Q: The target is an SSI family serine proteinase inhibitor from Streptomyces: MSIRYARAARSVPFLATTAAALAISMATPAMAAAPPGPSADLGILVFHGDDIRQYGLECAPDGGSHPDAGTACDQLRKVDGNLLTLRPGSHPACQKPETDPVDVEIMGRWNGMITVFNERYPNPKCAEVSAGLVVPVH

The starting design is a 66-residue minibinder: QRYLILKNDDAFEELYKYYIKRIREFKKRNPGISPEDFSEYRRTVFKEPFKYVLDNDDDDDDDDEQ

Co-folded model of the target and the binder:
Amino acid sequence: MSIRYARAARSVPFLATTAAALAISMATPAMAAAPPGPSADLGILVFHGDDIRQYGLECAPDGGSHPDAGTACDQLRKVDGNLLTLRPGSHPACQKPETDPVDVEIMGRWNGMITVFNERYPNPKCAEVSAGLVVPVH
Amino acid sequence: QRYLILKNDDAFEELYKYYIKRIREFKKRNPGISPEDFSEYRRTVFKEPFKYVLDNDDDDDDDDEQ
């Protein structure tokens, strides 16, 4: 049953649209403009209680299913994709007992490099103050 | 298979999809699992397919430290 059904359907008649790209390709080399910064394609998973939330974050260009990719990518650009900066710090919310834990996992690429992150926060407030610009904790 | 995972973009995407599928199926079969137990399961599943992403030292564990 694993036959070629999908193959015949997606022979991409869209590539026929490449003719349109040809006709307009006199456009400026805008694609050669200075790159907007390091590219990224990150999968973000948030575990809280019984919920598993999943977001995709793209940078350069900023997008994906992340609710505020621009802010998230701006923060990551400030730290050059160093996800360890999202760890719990000294904020008082992070010094409380682990009574309402939030687990965060991030996996993907930043600037062509595979990157991974796995962290537990003792509560949502700690997750928010530590990682909330990048990780939607709600 | 180990080195291919680190060098192949398509393999990474497939492993990520597989990881998500495994953990969601496990959560369905284990409703009410504690956060600690679920986290331990995810670490186990994550280590197997992503071992070379997290740790390039792929030796036969001779009980050196972590």

Where do they meet?

A: Two binder helices lie across the target's strands. There the target offers a hydrophobic patch of L45, F47, I52, M107 and I114, bordered by acidic D50, D103 and E105 and basic R109 and R120. All structures and outcomes here are computed predictions, not measurements.

Q: Each mutant is compared with the baseline, the best design so far. Binder L54, in helix 2, has no steady target contact. What is the net effect of L54R?

A: Essentially none is predicted, so the baseline stays. R54 finds no partner either, though the binder shifts and its E36 forms a salt bridge with target R120.

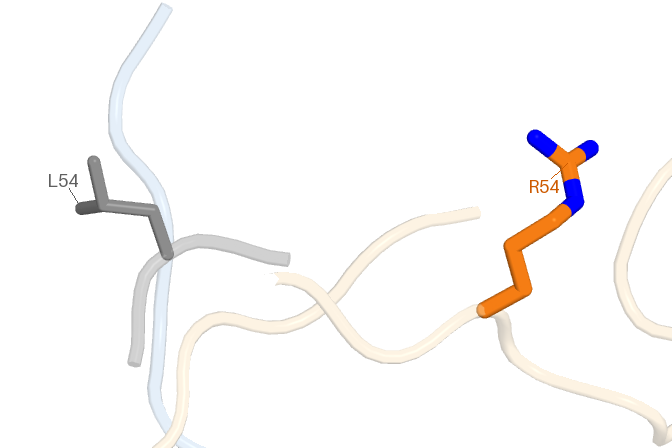
L54R, with the old binder overlaid on the new pose; old side chains are gray, new ones orange, and target residues, when close enough to draw, blue. The close-ups each come from a single predicted structure, whose polar contacts are dashed; some don't hold up in repeat predictions, and the text doesn't count them.

Q: Y19, in helix 1, rests on target L45 and M107 and hydrogen-bonds to E105, while V53 in helix 2 has no stable contact. Is Y19F with V53A stronger or weaker?

A: Far weaker in the prediction, with no reliable placement on the target. Losing the hydroxyl that bonds to E105 is a plausible cause, but V53A could contribute.

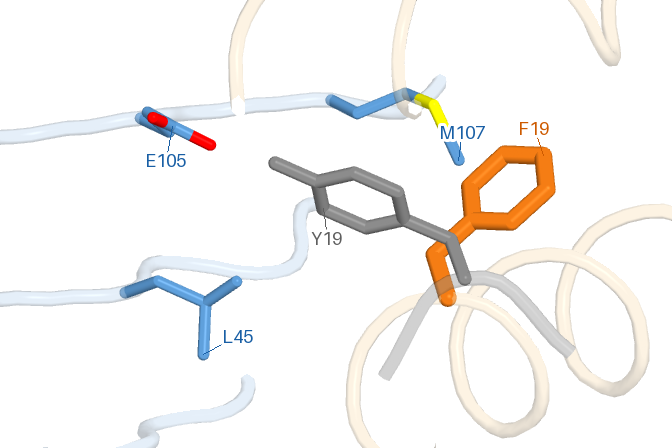
Y19F beside target L45, E105 and M107.

Q: F46, in helix 2, lies against target M107 and V116, and the terminal Q1 has no regular partner. Would Q1S with F46R outcompete the baseline?

A: Yes, it is predicted to, and both changes are kept. R46 still touches M107 and adds a salt bridge to target E105, while binder F50 also settles on M107. S1 stays free. A positive charge beside the acidic border probably helps, though neither change is tested alone.

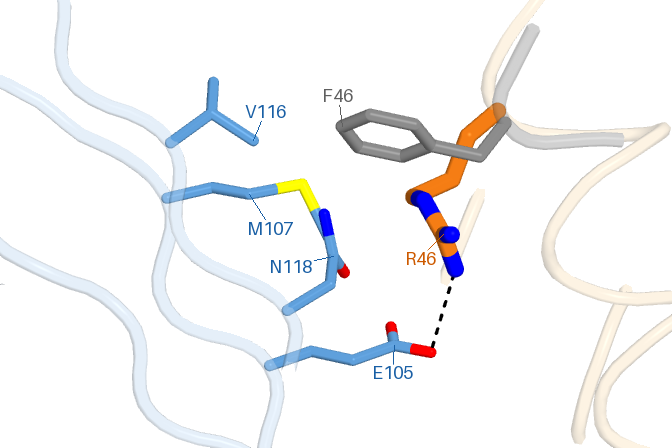
F46R among target E105, M107, V116 and N118.

Q: F38, in helix 2, nestles against target F47 and I52. What does F38L do to binding?

A: It brings a large predicted loss, and no dependable pose emerges. Leucine is hydrophobic too, so this spot seems to need the size or flat face of the ring.

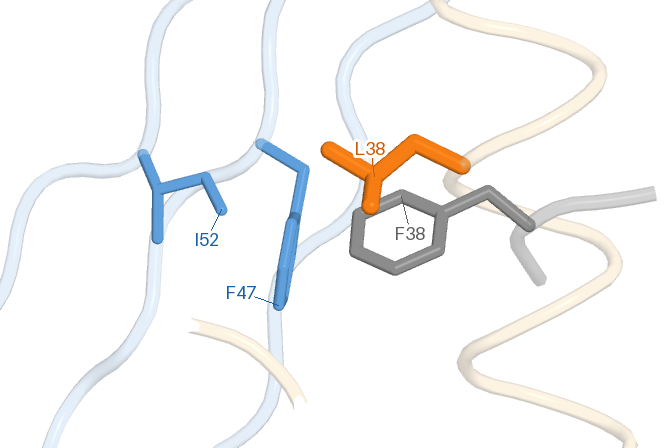
F38L beside target F47 and I52.

Q: I20, in helix 1, contacts target L45 and Q54. Does I20Y make a stronger or a weaker binder?

A: A much weaker one, as modelled. Tyrosine reaches the same residues, but binder R24 loses touch with target I52. The bulky ring may fit poorly where a compact side chain sat.

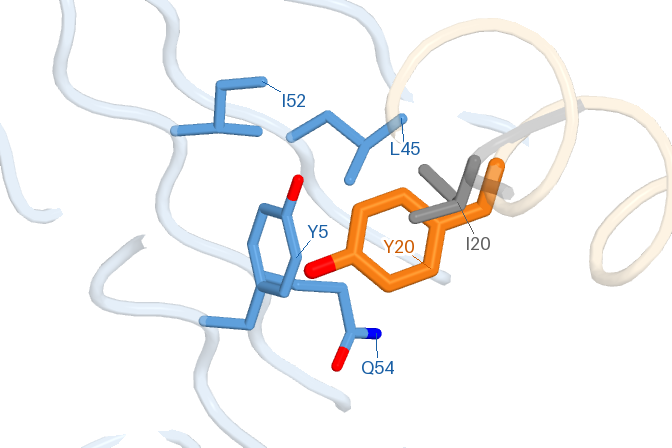
I20Y with target Y5, L45, I52 and Q54.

Q: I23, in helix 1, touches target F47, and F38 touches both F47 and I52. Would I23L with F38L beat the baseline?

A: No, it is expected to lose badly, and its placement is uncertain. F38L alone already does similar damage, so this says little about I23L.

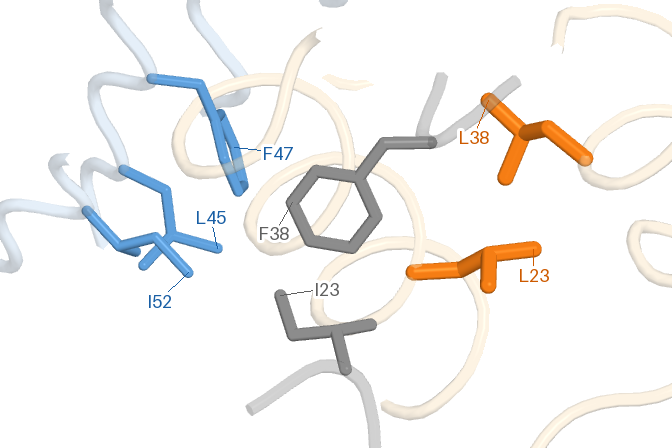
I23L and F38L, laid onto the earlier pose, with target L45, F47 and I52.

Q: Back to I20, against target L45 and Q54. What is the net effect of I20R?

A: A large computed loss, with no convincing pose. Arginine and tyrosine are both longer and more polar than isoleucine, which suggests that the space over L45 suits a compact, nonpolar group.

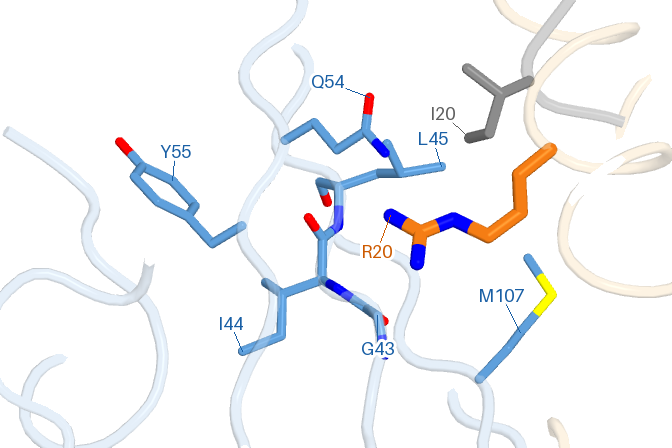
I20R, laid onto the earlier pose, with target G43, I44, L45, Q54, Y55 and M107.

Q: Y19I replaces the tyrosine that meets target L45, M107 and E105, and E65A alters a tail residue with no steady contact. Together, are they stronger or weaker?

A: Far weaker by prediction, and the binder cannot be placed with confidence. Both mutants at position 19 remove the hydroxyl, which fits a role for the E105 bond, but each carries a second change.

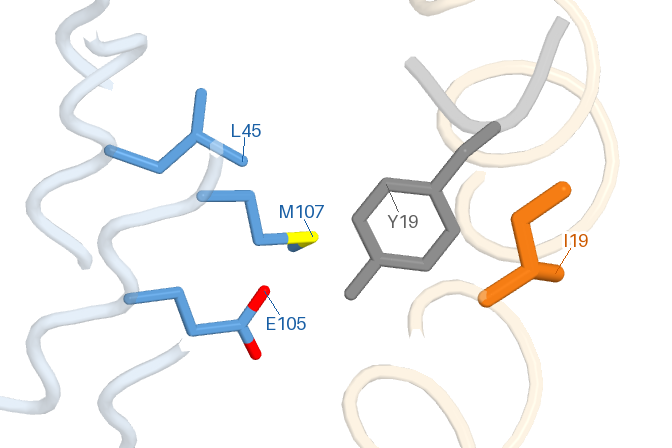
Y19I, laid onto the earlier pose, with target L45, E105 and M107.

Q: P35, in helix 2, leans on target P101, and its backbone hydrogen-bonds to target R120. Would P35S outcompete the baseline?

A: Yes, the prediction favors it, and it is carried forward. Serine gives up P101 but keeps the backbone bond and adds a side-chain bond to R120, a likely source of the gain. Binder R46 now presses against target E105 and N118, while binder F50, V53 and L54 lose contacts with target M107, I114 and V116, respectively.

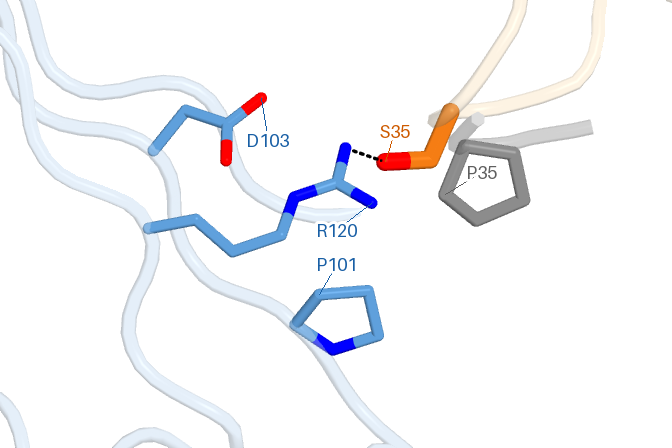
P35S near target P101, D103 and R120.

Q: F50, in helix 2, now sits on target V116. What is the net effect of F50V?

A: About none is predicted, so F50 stays. Valine makes no lasting contact, and binder R46 loses some of its hold on target E105, M107 and N118, while binder Y19 gains contact with target L45. The ring at 50 appears dispensable.

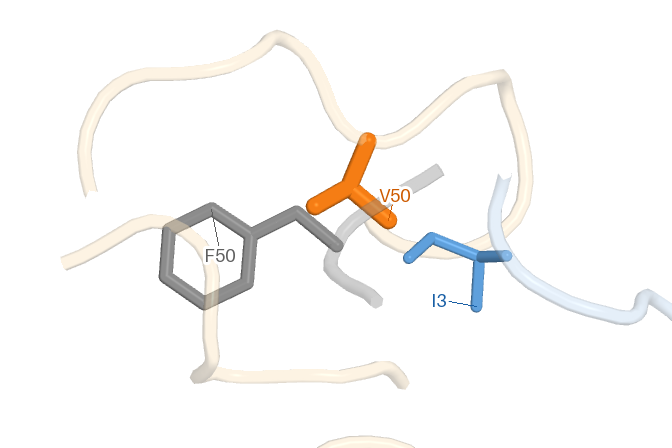
F50V near target I3, with the old binder overlaid on the new pose.

Q: P49, also in helix 2, has no consistent target contact. Is P49M stronger or weaker?

A: Stronger, as modelled, and it becomes the baseline. Methionine has no steady partner either, but neighboring F50 returns to target M107. The benefit may be indirect, since replacing proline can let a helix form more regularly.

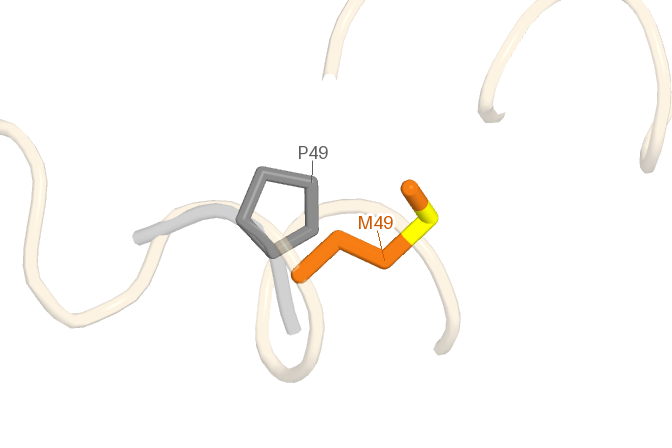
P49M, with no target residue close enough to draw.

Q: R42, in helix 2, lies on target F47 and forms salt bridges with D103 and E105. Would R42K win against the baseline?

A: No, it is predicted to lose. Lysine keeps the same partners, so the contacts don't explain this. Arginine's broad, flat head may simply span the two acids better.

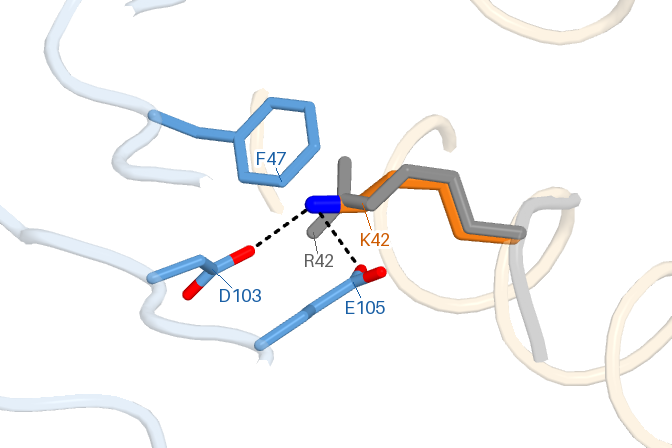
R42K with target F47, D103 and E105.

Q: N8, in the loop before helix 1, has no firm contact. What does N8D do overall?

A: Predicted binding is about the same, and the change is not kept. Aspartate only grazes target R109, apparently too lightly for the opposite charges to matter.

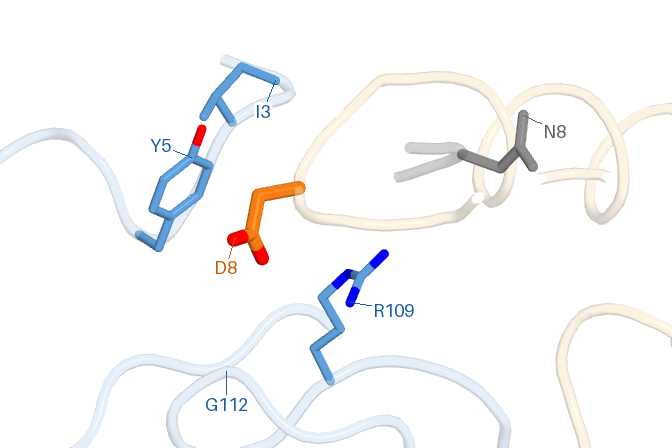
N8D near target I3, Y5, R109 and G112, with the old binder overlaid on the new pose.

Q: Y3 and L4, in the binder's strand, do not steadily engage the target. Is Y3Q with L4Y stronger or weaker?

A: Neither; it is modelled to bind about equally, so the baseline stands. The new residues find no regular partners either.

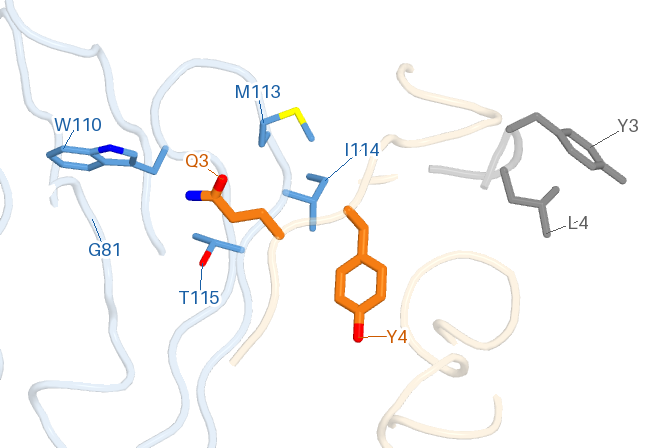
Y3Q and L4Y near target G81, W110, M113, I114 and T115, with the old binder overlaid on the new pose.

Q: Loop residue D9 forms a salt bridge with target R109, and F50 rests on target M107. Would D9S with F50V outcompete the baseline?

A: Yes, it is expected to, and both changes are kept. S9 hydrogen-bonds to R109 through its backbone, V50 lets go of the target, and binder R24 leaves target I52. The binder's strand now engages: R2 pairs backbone to backbone with target N118, and Y3 lies on target L83 and L84. That docking may explain the gain. F50V alone is neutral on an earlier baseline, which points toward D9S or the combination.

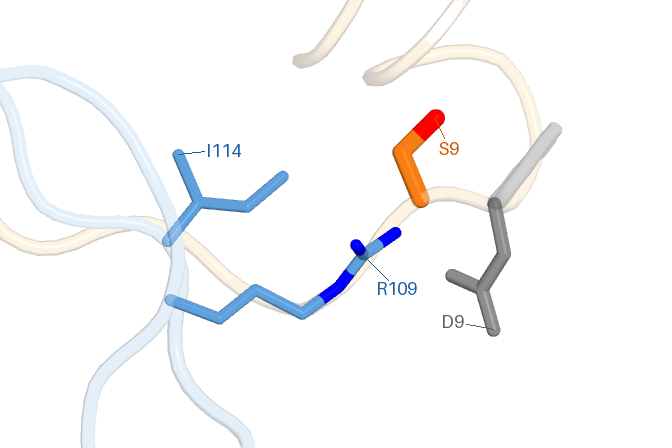
D9S beside target R109 and I114.

Q: R2 now has that backbone bond to target N118, and F12, in helix 1, covers target M107, G108 and I114. What is the net effect of R2Y with F12S?

A: A large predicted loss. Neither new residue holds a contact, and the pose moves. Binder Y3 leaves target L83, L84 and F117 for I114, while binder L6 moves onto target M107 and G108. The strand seems to slide into the space F12 vacates, though the two changes cannot be separated.

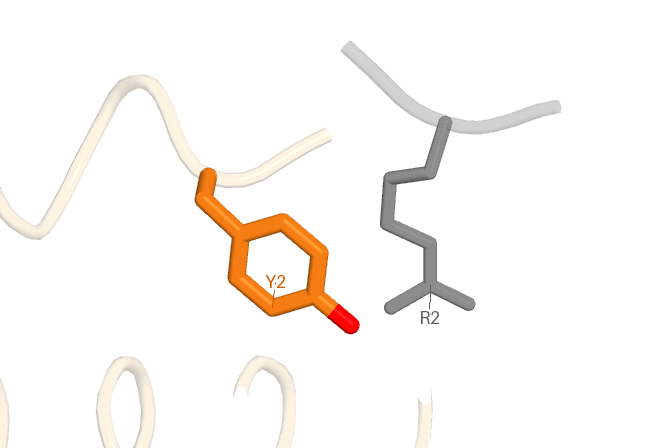
R2Y, with the old binder overlaid on the new pose and no target residue close enough to draw.

Q: Which design is best overall?

A: The one carrying Q1S, D9S, P35S, F46R, P49M and F50V, which is predicted to bind far better than the start, with a confidently modelled interface: SRYLILKNSDAFEELYKYYIKRIREFKKRNPGISSEDFSEYRRTVRKEMVKYVLDNDDDDDDDDEQ

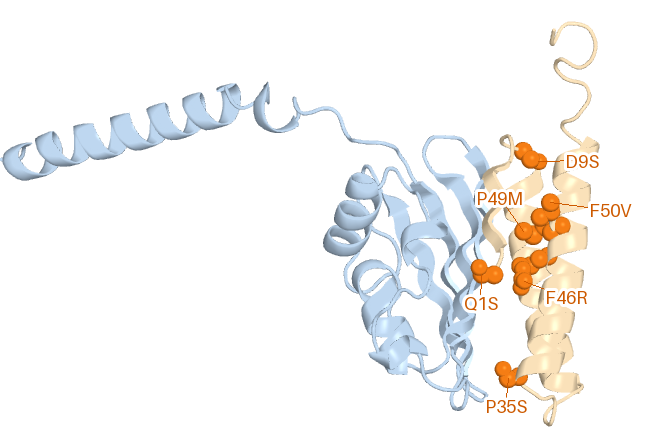
The final complex, with the target pale blue, the binder pale orange and the side chains that differ from the start as orange spheres.

Q: What does this target want from a binder?

A: The predictions favor a closely fitted hydrophobic center. That means aromatic F38 on target F47 and I52, compact I20 on L45, and probably Y19 on L45 and M107 with its hydroxyl reaching E105, plus F12 over M107, G108 and I114.

Around that center, they favor arginines at binder 42 and 46, facing the acidic border at target D103 and E105, and a small hydrogen-bonding residue at 35 for target R120. They prefer methionine to proline at 49. In the best model, the binder's strand also pairs through the backbones of R2, L4 and L6 with target N118, V116 and I114, while binder N8, S9 and E13 meet target R109.

They argue against leucine at 38, large polar residues at 20, lysine at 42 and, less certainly, replacing Y19 or F12. Even a conservative swap at the center can cost predicted affinity, whereas peripheral positions such as 8, 50 and 54 tolerate the changes tried alone there.